Mutants of a minibinder against a Winogradskyella protein

The target is a carboxypeptidase regulatory-like domain-containing protein from Winogradskyella.

Target sequence: MKLLFKFFLIPCFLTTVLSCEVHLEDNTRILVEGIIKDQDNMPVPDAKVSVHTRRSNFSGGENPYLLGEGYSASDGTFSVTSFYDKDEDFAIEIALNESYSTYVYKSNTLNFTPIDLTFNLETITLRKLANFNYNIVKTSSASSAITYSFRYVEGFCLEYFEGGTLNELQSVCYQERFISKTLNDDNPDYEWLLQVPIGEVVEFTYSINDEPEITEFITINESSYDFTFNY

Starting binder sequence: FADQPLERRFDVRVRDNGRNLVARLEVRLRPGPDGPVAEERIFFHDPDDDDPDDPVNVISYRTRVRSEEDFEAVVLRFLNVLEHHYR

Modelled complex:
Amino acid sequence: MKLLFKFFLIPCFLTTVLSCEVHLEDNTRILVEGIIKDQDNMPVPDAKVSVHTRRSNFSGGENPYLLGEGYSASDGTFSVTSFYDKDEDFAIEIALNESYSTYVYKSNTLNFTPIDLTFNLETITLRKLANFNYNIVKTSSASSAITYSFRYVEGFCLEYFEGGTLNELQSVCYQERFISKTLNDDNPDYEWLLQVPIGEVVEFTYSINDEPEITEFITINESSYDFTFNY
Amino acid sequence: FADQPLERRFDVRVRDNGRNLVARLEVRLRPGPDGPVAEERIFFHDPDDDDPDDPVNVISYRTRVRSEEDFEAVVLRFLNVLEHHYR
């Protein structure tokens, strides 16, 4: 008699806890799932997966509004429950920290409902970033000028989907970036930080005093670089 | 289409590597070797600098476009980058 009472009480308590989760709001709920890996196909744990929409406020501006949030597991998998309203723009943002790229899945709900109320992102890559600190420094005593450029890959990926189909013109994923500057005796020195995915190549092109351009290649295989060029 | 003087300009406050900057975006329709392109230029300006014509780094992208709709898609793409990357 006493043992049977104890066993019945335990199942009833567990059932009550599960029932509380079933009575969430009437808003449509979706599942956002996938797996996060780095460029070496290694799982990325503890990455934040967040779902936002932008909603108009009374002053006519738009503010981000959190619909759901979760984190990747030790094996890189994630499964995030989120609210989902019709006729809204939304973004699924995946990020860990400043040492990794950011991924954004952007879309809208205009005349679109995902199959099984599930956004399956499959495999998402977050690339490890290196800090590429560069310094262009005048050390010669002669009057001189330099025109230089860096061509490098940016550590950011945004994919825009319309009706479940990738829109390439509204998407940008690890886009090549090109910066250039001219220095002279009046403005001789410059330093800047680039964040470059590990495994990429940085192109450095320069011309001193209108001489033919010279291009150097820096393979990014470490987390930090201090690049100094003297002219 | 290629003859149209399409241009968009924006000034927005951004953060880049913990620095508060002003990003001036220009998107212009330009001729290209394989047809018209949307030329994107980004000027990061230090708000404490009193010379707005001497920006901190200039970035230039070119994207093949076939219509005004394609041009506007490139503009929207860049605004998405500002919203999600340079915040």

All structures and outcomes described here come from computation, and none has been measured.

As far as binding the target goes, N17M is predicted to be neutral. Asn17, in a binder loop, only grazes target Leu193 and Gln195, whereas the longer methionine rests against both. The added contact brings no clear benefit, and the starting binder remains the best design so far.

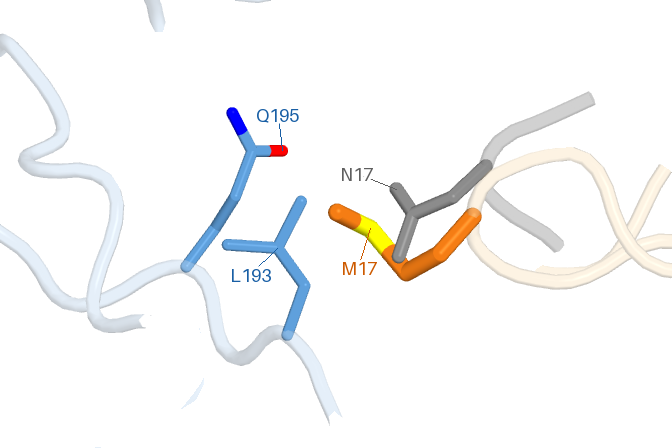
N17M beside target Leu193 and Gln195, with the old side chain in gray, the new one in orange and target residues in blue. Here and below, any dashes link polar atoms that lie close in one sampled model; the text counts only contacts that most of the models share.

Where V74F and R77I are made together, the binder's predicted affinity falls sharply. In the binder's helix, Phe74 leans on target Leu169, which valine hardly reached, while Ile77 keeps the arginine's contacts with target Gln170 and Val172 but loses Ser171. Binder Asn57, Ala73 and His84 also lose their packing against target Ile179, Leu169 and Leu158, respectively. The helix may sit less well, but neither mutation can be blamed individually, and both are dropped.

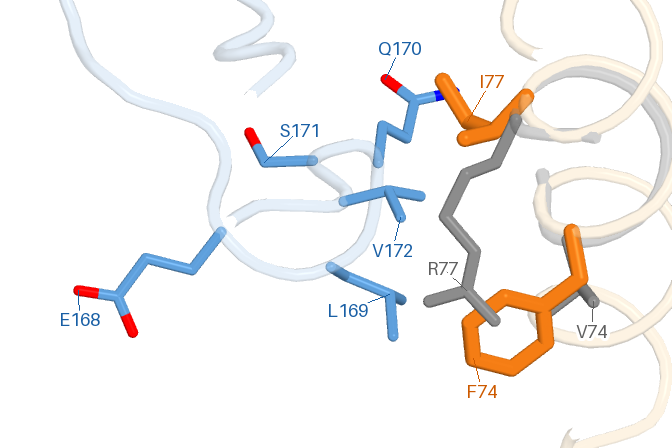
V74F and R77I with the target stretch from Glu168 to Val172.

Once R19F is introduced, the binder is expected to bind neither more tightly nor more weakly. Arg19, on its second strand, lies against target Trp192, whereas phenylalanine finds no lasting partner. That contact therefore seems dispensable here, and the mutation is not kept.

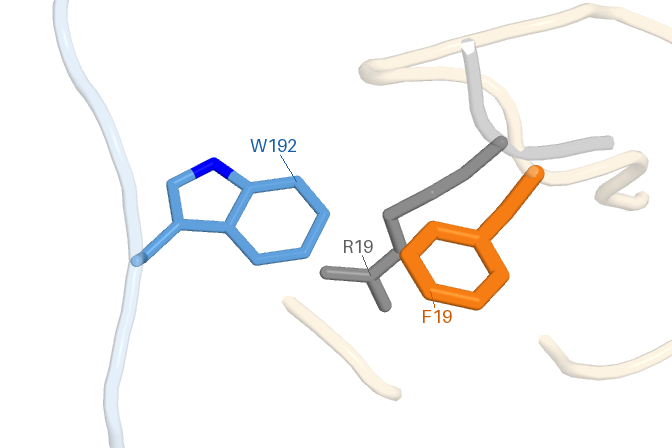
R19F with target Trp192.

The predicted verdict on the Y61S mutant is an improved binder. Tyr61, on the binder's fourth strand, lies across target Gln175, Glu176 and Arg177. The small serine instead hydrogen-bonds to the Glu176 backbone. Binder Glu40 gains a hydrogen bond to target Gln175 and a salt bridge with Arg177, and target Lys181 trades its salt bridge with binder Asp54 for a hydrogen bond to the backbone of binder Val56. Removing the ring may let polar groups approach this target strand. The mutant becomes the best design so far.

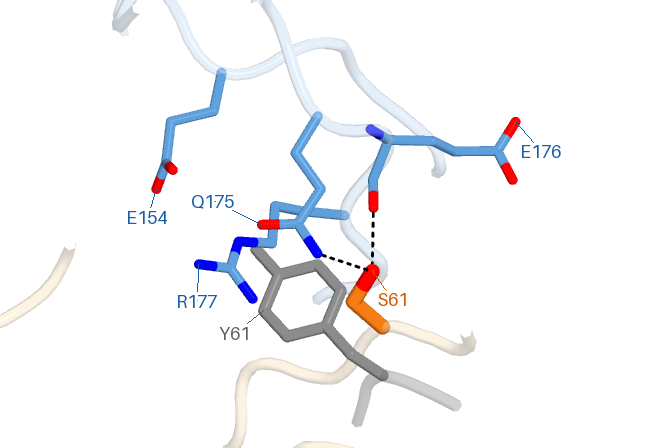
Y61S with target Glu154, Gln175, Glu176 and Arg177.

The computed effect of N57F on binding, judged against the best design so far, is an improvement. Asn57, also on the fourth strand, contacts target Ile179, Tyr190 and Trp192 and hydrogen-bonds to Tyr190. With phenylalanine the binder shifts, and the ring settles against target Arg177. Binder Val58 now pairs backbone to backbone with target Phe178, binder Asp16 replaces Glu40 as the salt-bridge partner of Arg177, and binder Asp54 regains target Lys181. The gain may owe as much to this new placement as to the ring itself. N57F is carried forward.

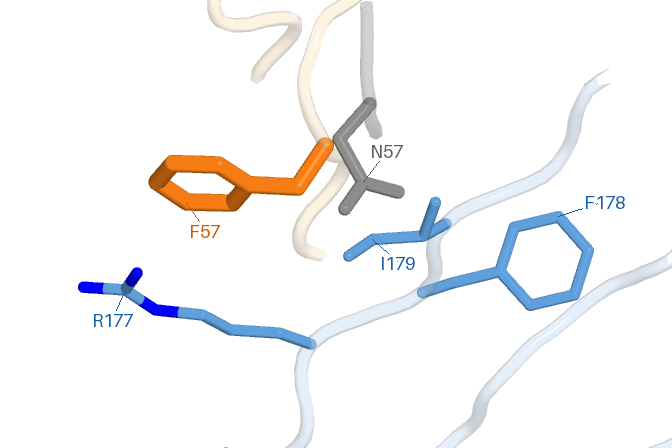
N57F with target Arg177, Phe178 and Ile179, the old binder overlaid on the new pose.

For target binding, V56L is predicted to be detrimental. Val56, on the fourth strand, just brushes target Ile179, and leucine makes an equally faint contact with target Tyr190. The salt bridge from binder Asp54 to target Lys181 disappears, so in this pose the larger side chain seems to cost an interaction without adding useful packing. This mutant is set aside.

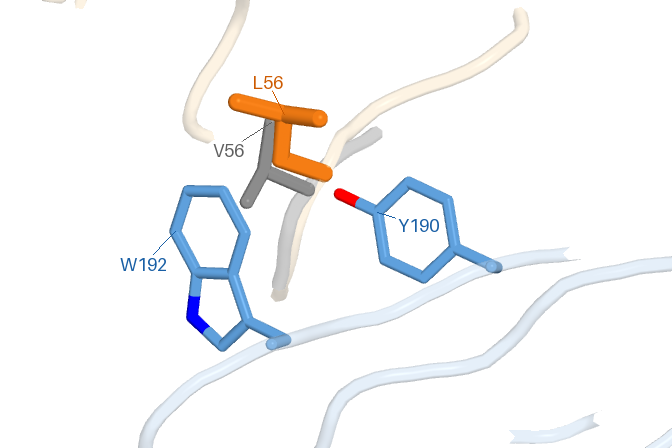
V56L with target Tyr190 and Trp192.

Where D16A is made, modelled affinity drops steeply. Asp16, on the binder's first strand, forms a salt bridge with target Arg177, while the uncharged alanine sits against target Trp192. Binder Asp54, Phe57 and Val58 also lose their respective links to target Lys181, Arg177 and Phe178. The charge pair probably anchors this arrangement, and new contacts from binder Asn17 and Glu40 do not make up for it. Asp16 stays.

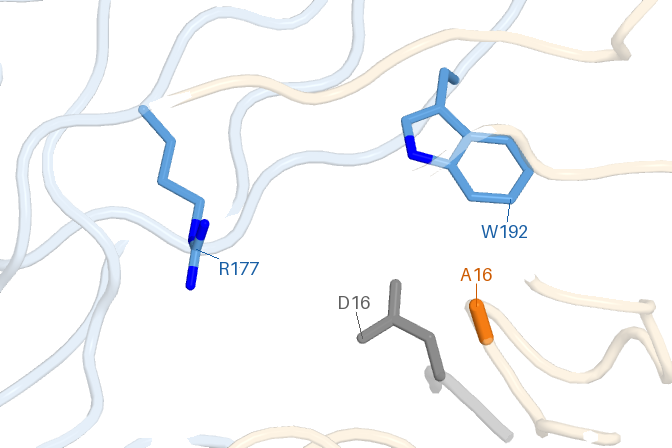
D16A with target Arg177 and Trp192.

Once V56L and F78E are introduced together, the design becomes a tighter binder in the prediction. Phe78, in the binder's helix, has no stable target contact, but glutamate there forms a salt bridge with target Arg177. The binder shifts, and the backbone of its Leu56 hydrogen-bonds to target Lys181, where valine only skimmed target Ile179. Binder Asp16 and Phe57 leave Arg177, and Asp16 joins Asn17 against target Trp192. Since V56L alone was unfavorable, F78E appears to make the difference, although leucine may contribute in the new pose. Both mutations enter the best design so far.

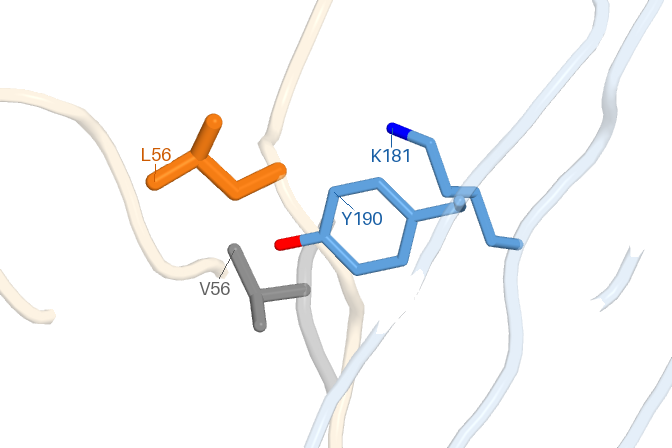
V56L with target Lys181 and Tyr190.

The predicted effect of E78I on binding, relative to that double mutant, is a reduction. Isoleucine scarcely reaches target Arg177 and cannot replace the glutamate's salt bridge. Binder Glu40 pairs with Arg177 instead, without making good the loss, which suggests that this pose is better served by a negative charge at position 78. Glu78 is retained.

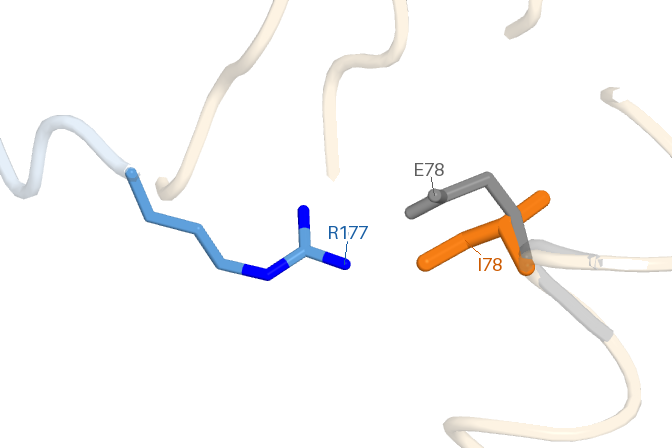
E78I with target Arg177.

For the mutant combining D16A and E83R, the computed verdict is an equivalent binder. Ala16 rests on target Trp192, as the aspartate now does. In the binder's helix, Glu83 forms salt bridges with target Arg54 and Lys106 but lies near the like-charged target Glu62. Arginine gives up those bridges and pairs with Glu62, so this mixed patch may accept either charge. D16A is plausibly tolerated now because binder Glu78 has taken over target Arg177, although the two mutations could also offset each other. Neither is kept.

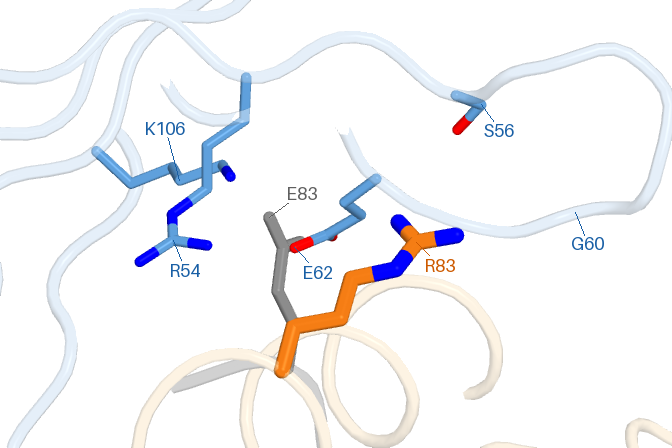
E83R with target Arg54, Glu62 and Lys106.

In terms of predicted binding, V58G is detrimental. Both valine and glycine at this fourth-strand position make a backbone hydrogen bond with target Ser180, so the direct contact does not explain the result. Binder Arg19 and Leu21 lose contact with target Trp192, however, as does binder Ile59 with target Arg177. Flexible glycine may loosen a strand that β-branched valine steadies. Val58 remains.

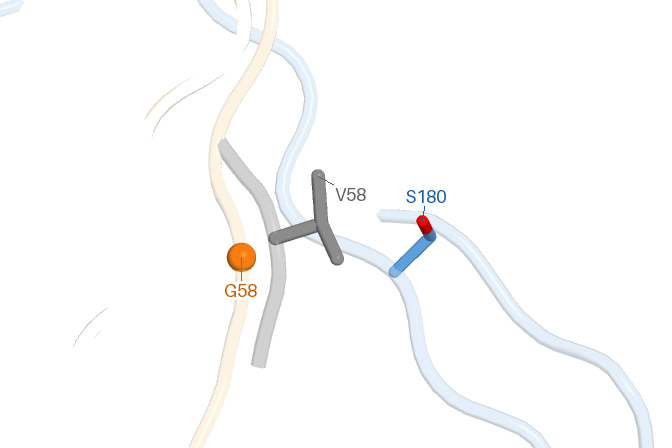
V58G with target Ser180.

With R77N in place, the binder's expected affinity is preserved. Asparagine at this helix position covers target Gln170, Ser171 and Val172 as arginine does, and it removes a positive charge close to target Arg177. The charge at position 77 thus seems to matter little on balance, and the best design so far is unchanged.

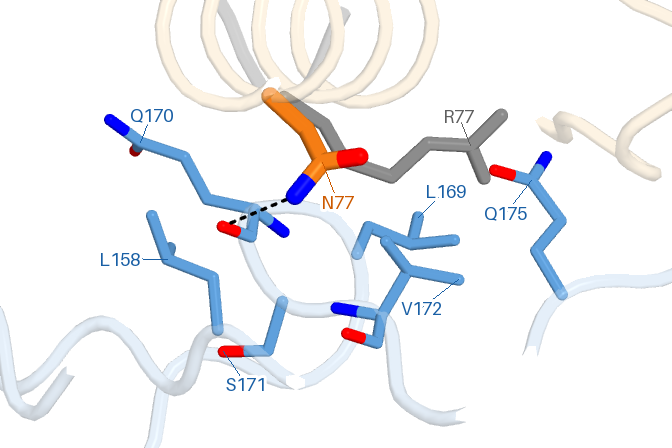
R77N with target Gln170, Ser171, Val172 and their neighbors.

Once I59E and H85R are introduced, the design is predicted to become a weaker binder. Ile59, on the fourth strand, lies against target Arg177 and Ile179. Glutamate keeps only Ile179 and adds a hydrogen bond to target Tyr152. In the helix, Arg85 retains the histidine's contacts with target Glu154 and Phe156 and adds a salt bridge to Glu154 and a hydrogen bond to Tyr152, but it brings positive charge near Arg177. Lost packing or repulsion may outweigh the new bonds, though the two mutations' effects cannot be separated. Both are discarded.

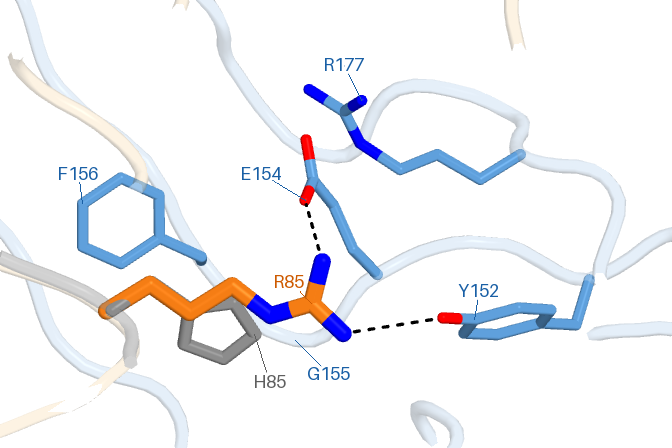
H85R with target Tyr152, Glu154, Phe156 and Arg177.

Judged against the best design so far, the modelled effect of A73L on binding is neutral. Ala73, in the binder's helix, already meets target Leu169 and Gln170, and leucine reaches the same pair. The site apparently has room for extra bulk without rewarding it, and alanine stays.

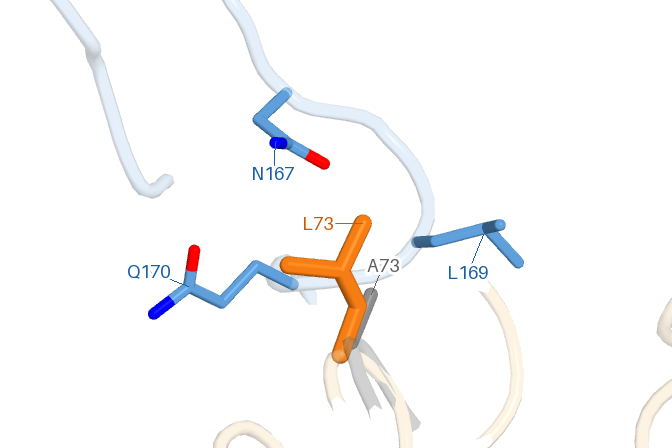
A73L with target Asn167, Leu169 and Gln170.

The N17L mutant is predicted to be an equivalent binder. In the current pose, binder loop residue Asn17 touches target Trp192 and Leu193 and hydrogen-bonds to the Leu193 backbone. Leucine loses that bond and lies against target Leu193 and Gln195, perhaps an even trade of polar for nonpolar contact. It is not adopted.

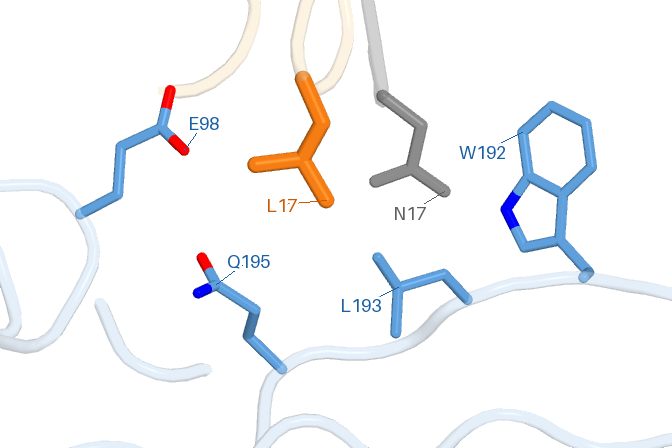
N17L with target Glu98, Trp192, Leu193 and Gln195.

As far as computed binding goes, R64L is neutral. Arginine and leucine at this fourth-strand position both make only glancing contact with target Leu169, so the site is probably too peripheral to matter. Arg64 is kept.

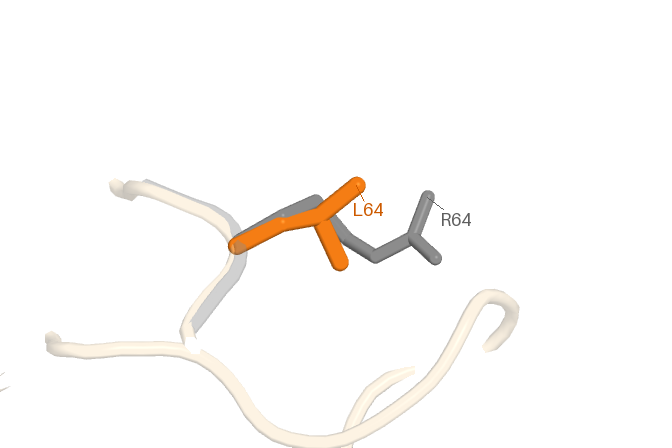
R64L, with no target residue near enough to be drawn.

The best design overall carries V56L, N57F, Y61S and F78E. It is predicted to bind far better than the starting binder, and its interface is modelled with confidence.

Final binder sequence: FADQPLERRFDVRVRDNGRNLVARLEVRLRPGPDGPVAEERIFFHDPDDDDPDDPLFVISSRTRVRSEEDFEAVVLRELNVLEHHYR

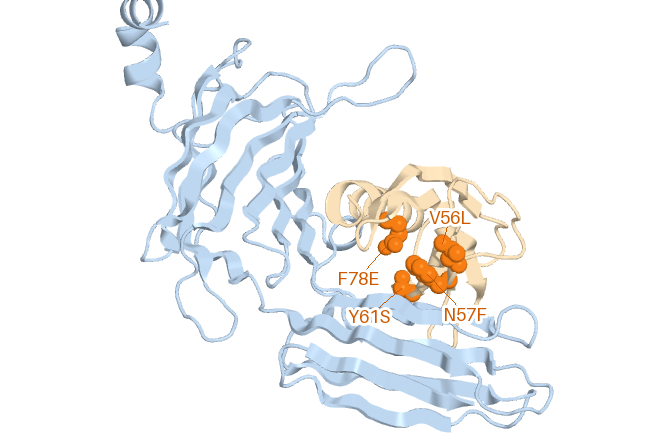
The final complex, with the target in pale blue, the binder in pale orange and the side chains that differ from the start as orange spheres.

The predictions favor a binder whose fourth strand pairs with the target's strand, through backbone hydrogen bonds from binder Val58 and Ser60 to target Ser180 and Phe178. Along that binder strand they prefer small, polar serine to tyrosine at 61, valine to glycine at 58, and aromatic phenylalanine at 57, which finally lies against target Ile179, Tyr190 and Trp192. They also favor an acidic partner for target Arg177, supplied in the final design by Glu78. The binder's helix extends the interface: positions 73 and 77 lie on the target stretch from Leu169 to Val172, and binder Asn80, Glu83 and His84 make polar contacts with target Lys106.

Binder positions 17, 19, 64, 73 and 77 tolerate the single mutations tried, without gain. The predictions argue against removing the acid that pairs with target Arg177, placing glycine at binder position 58, making V56L without F78E, and combining V74F with R77I or I59E with H85R.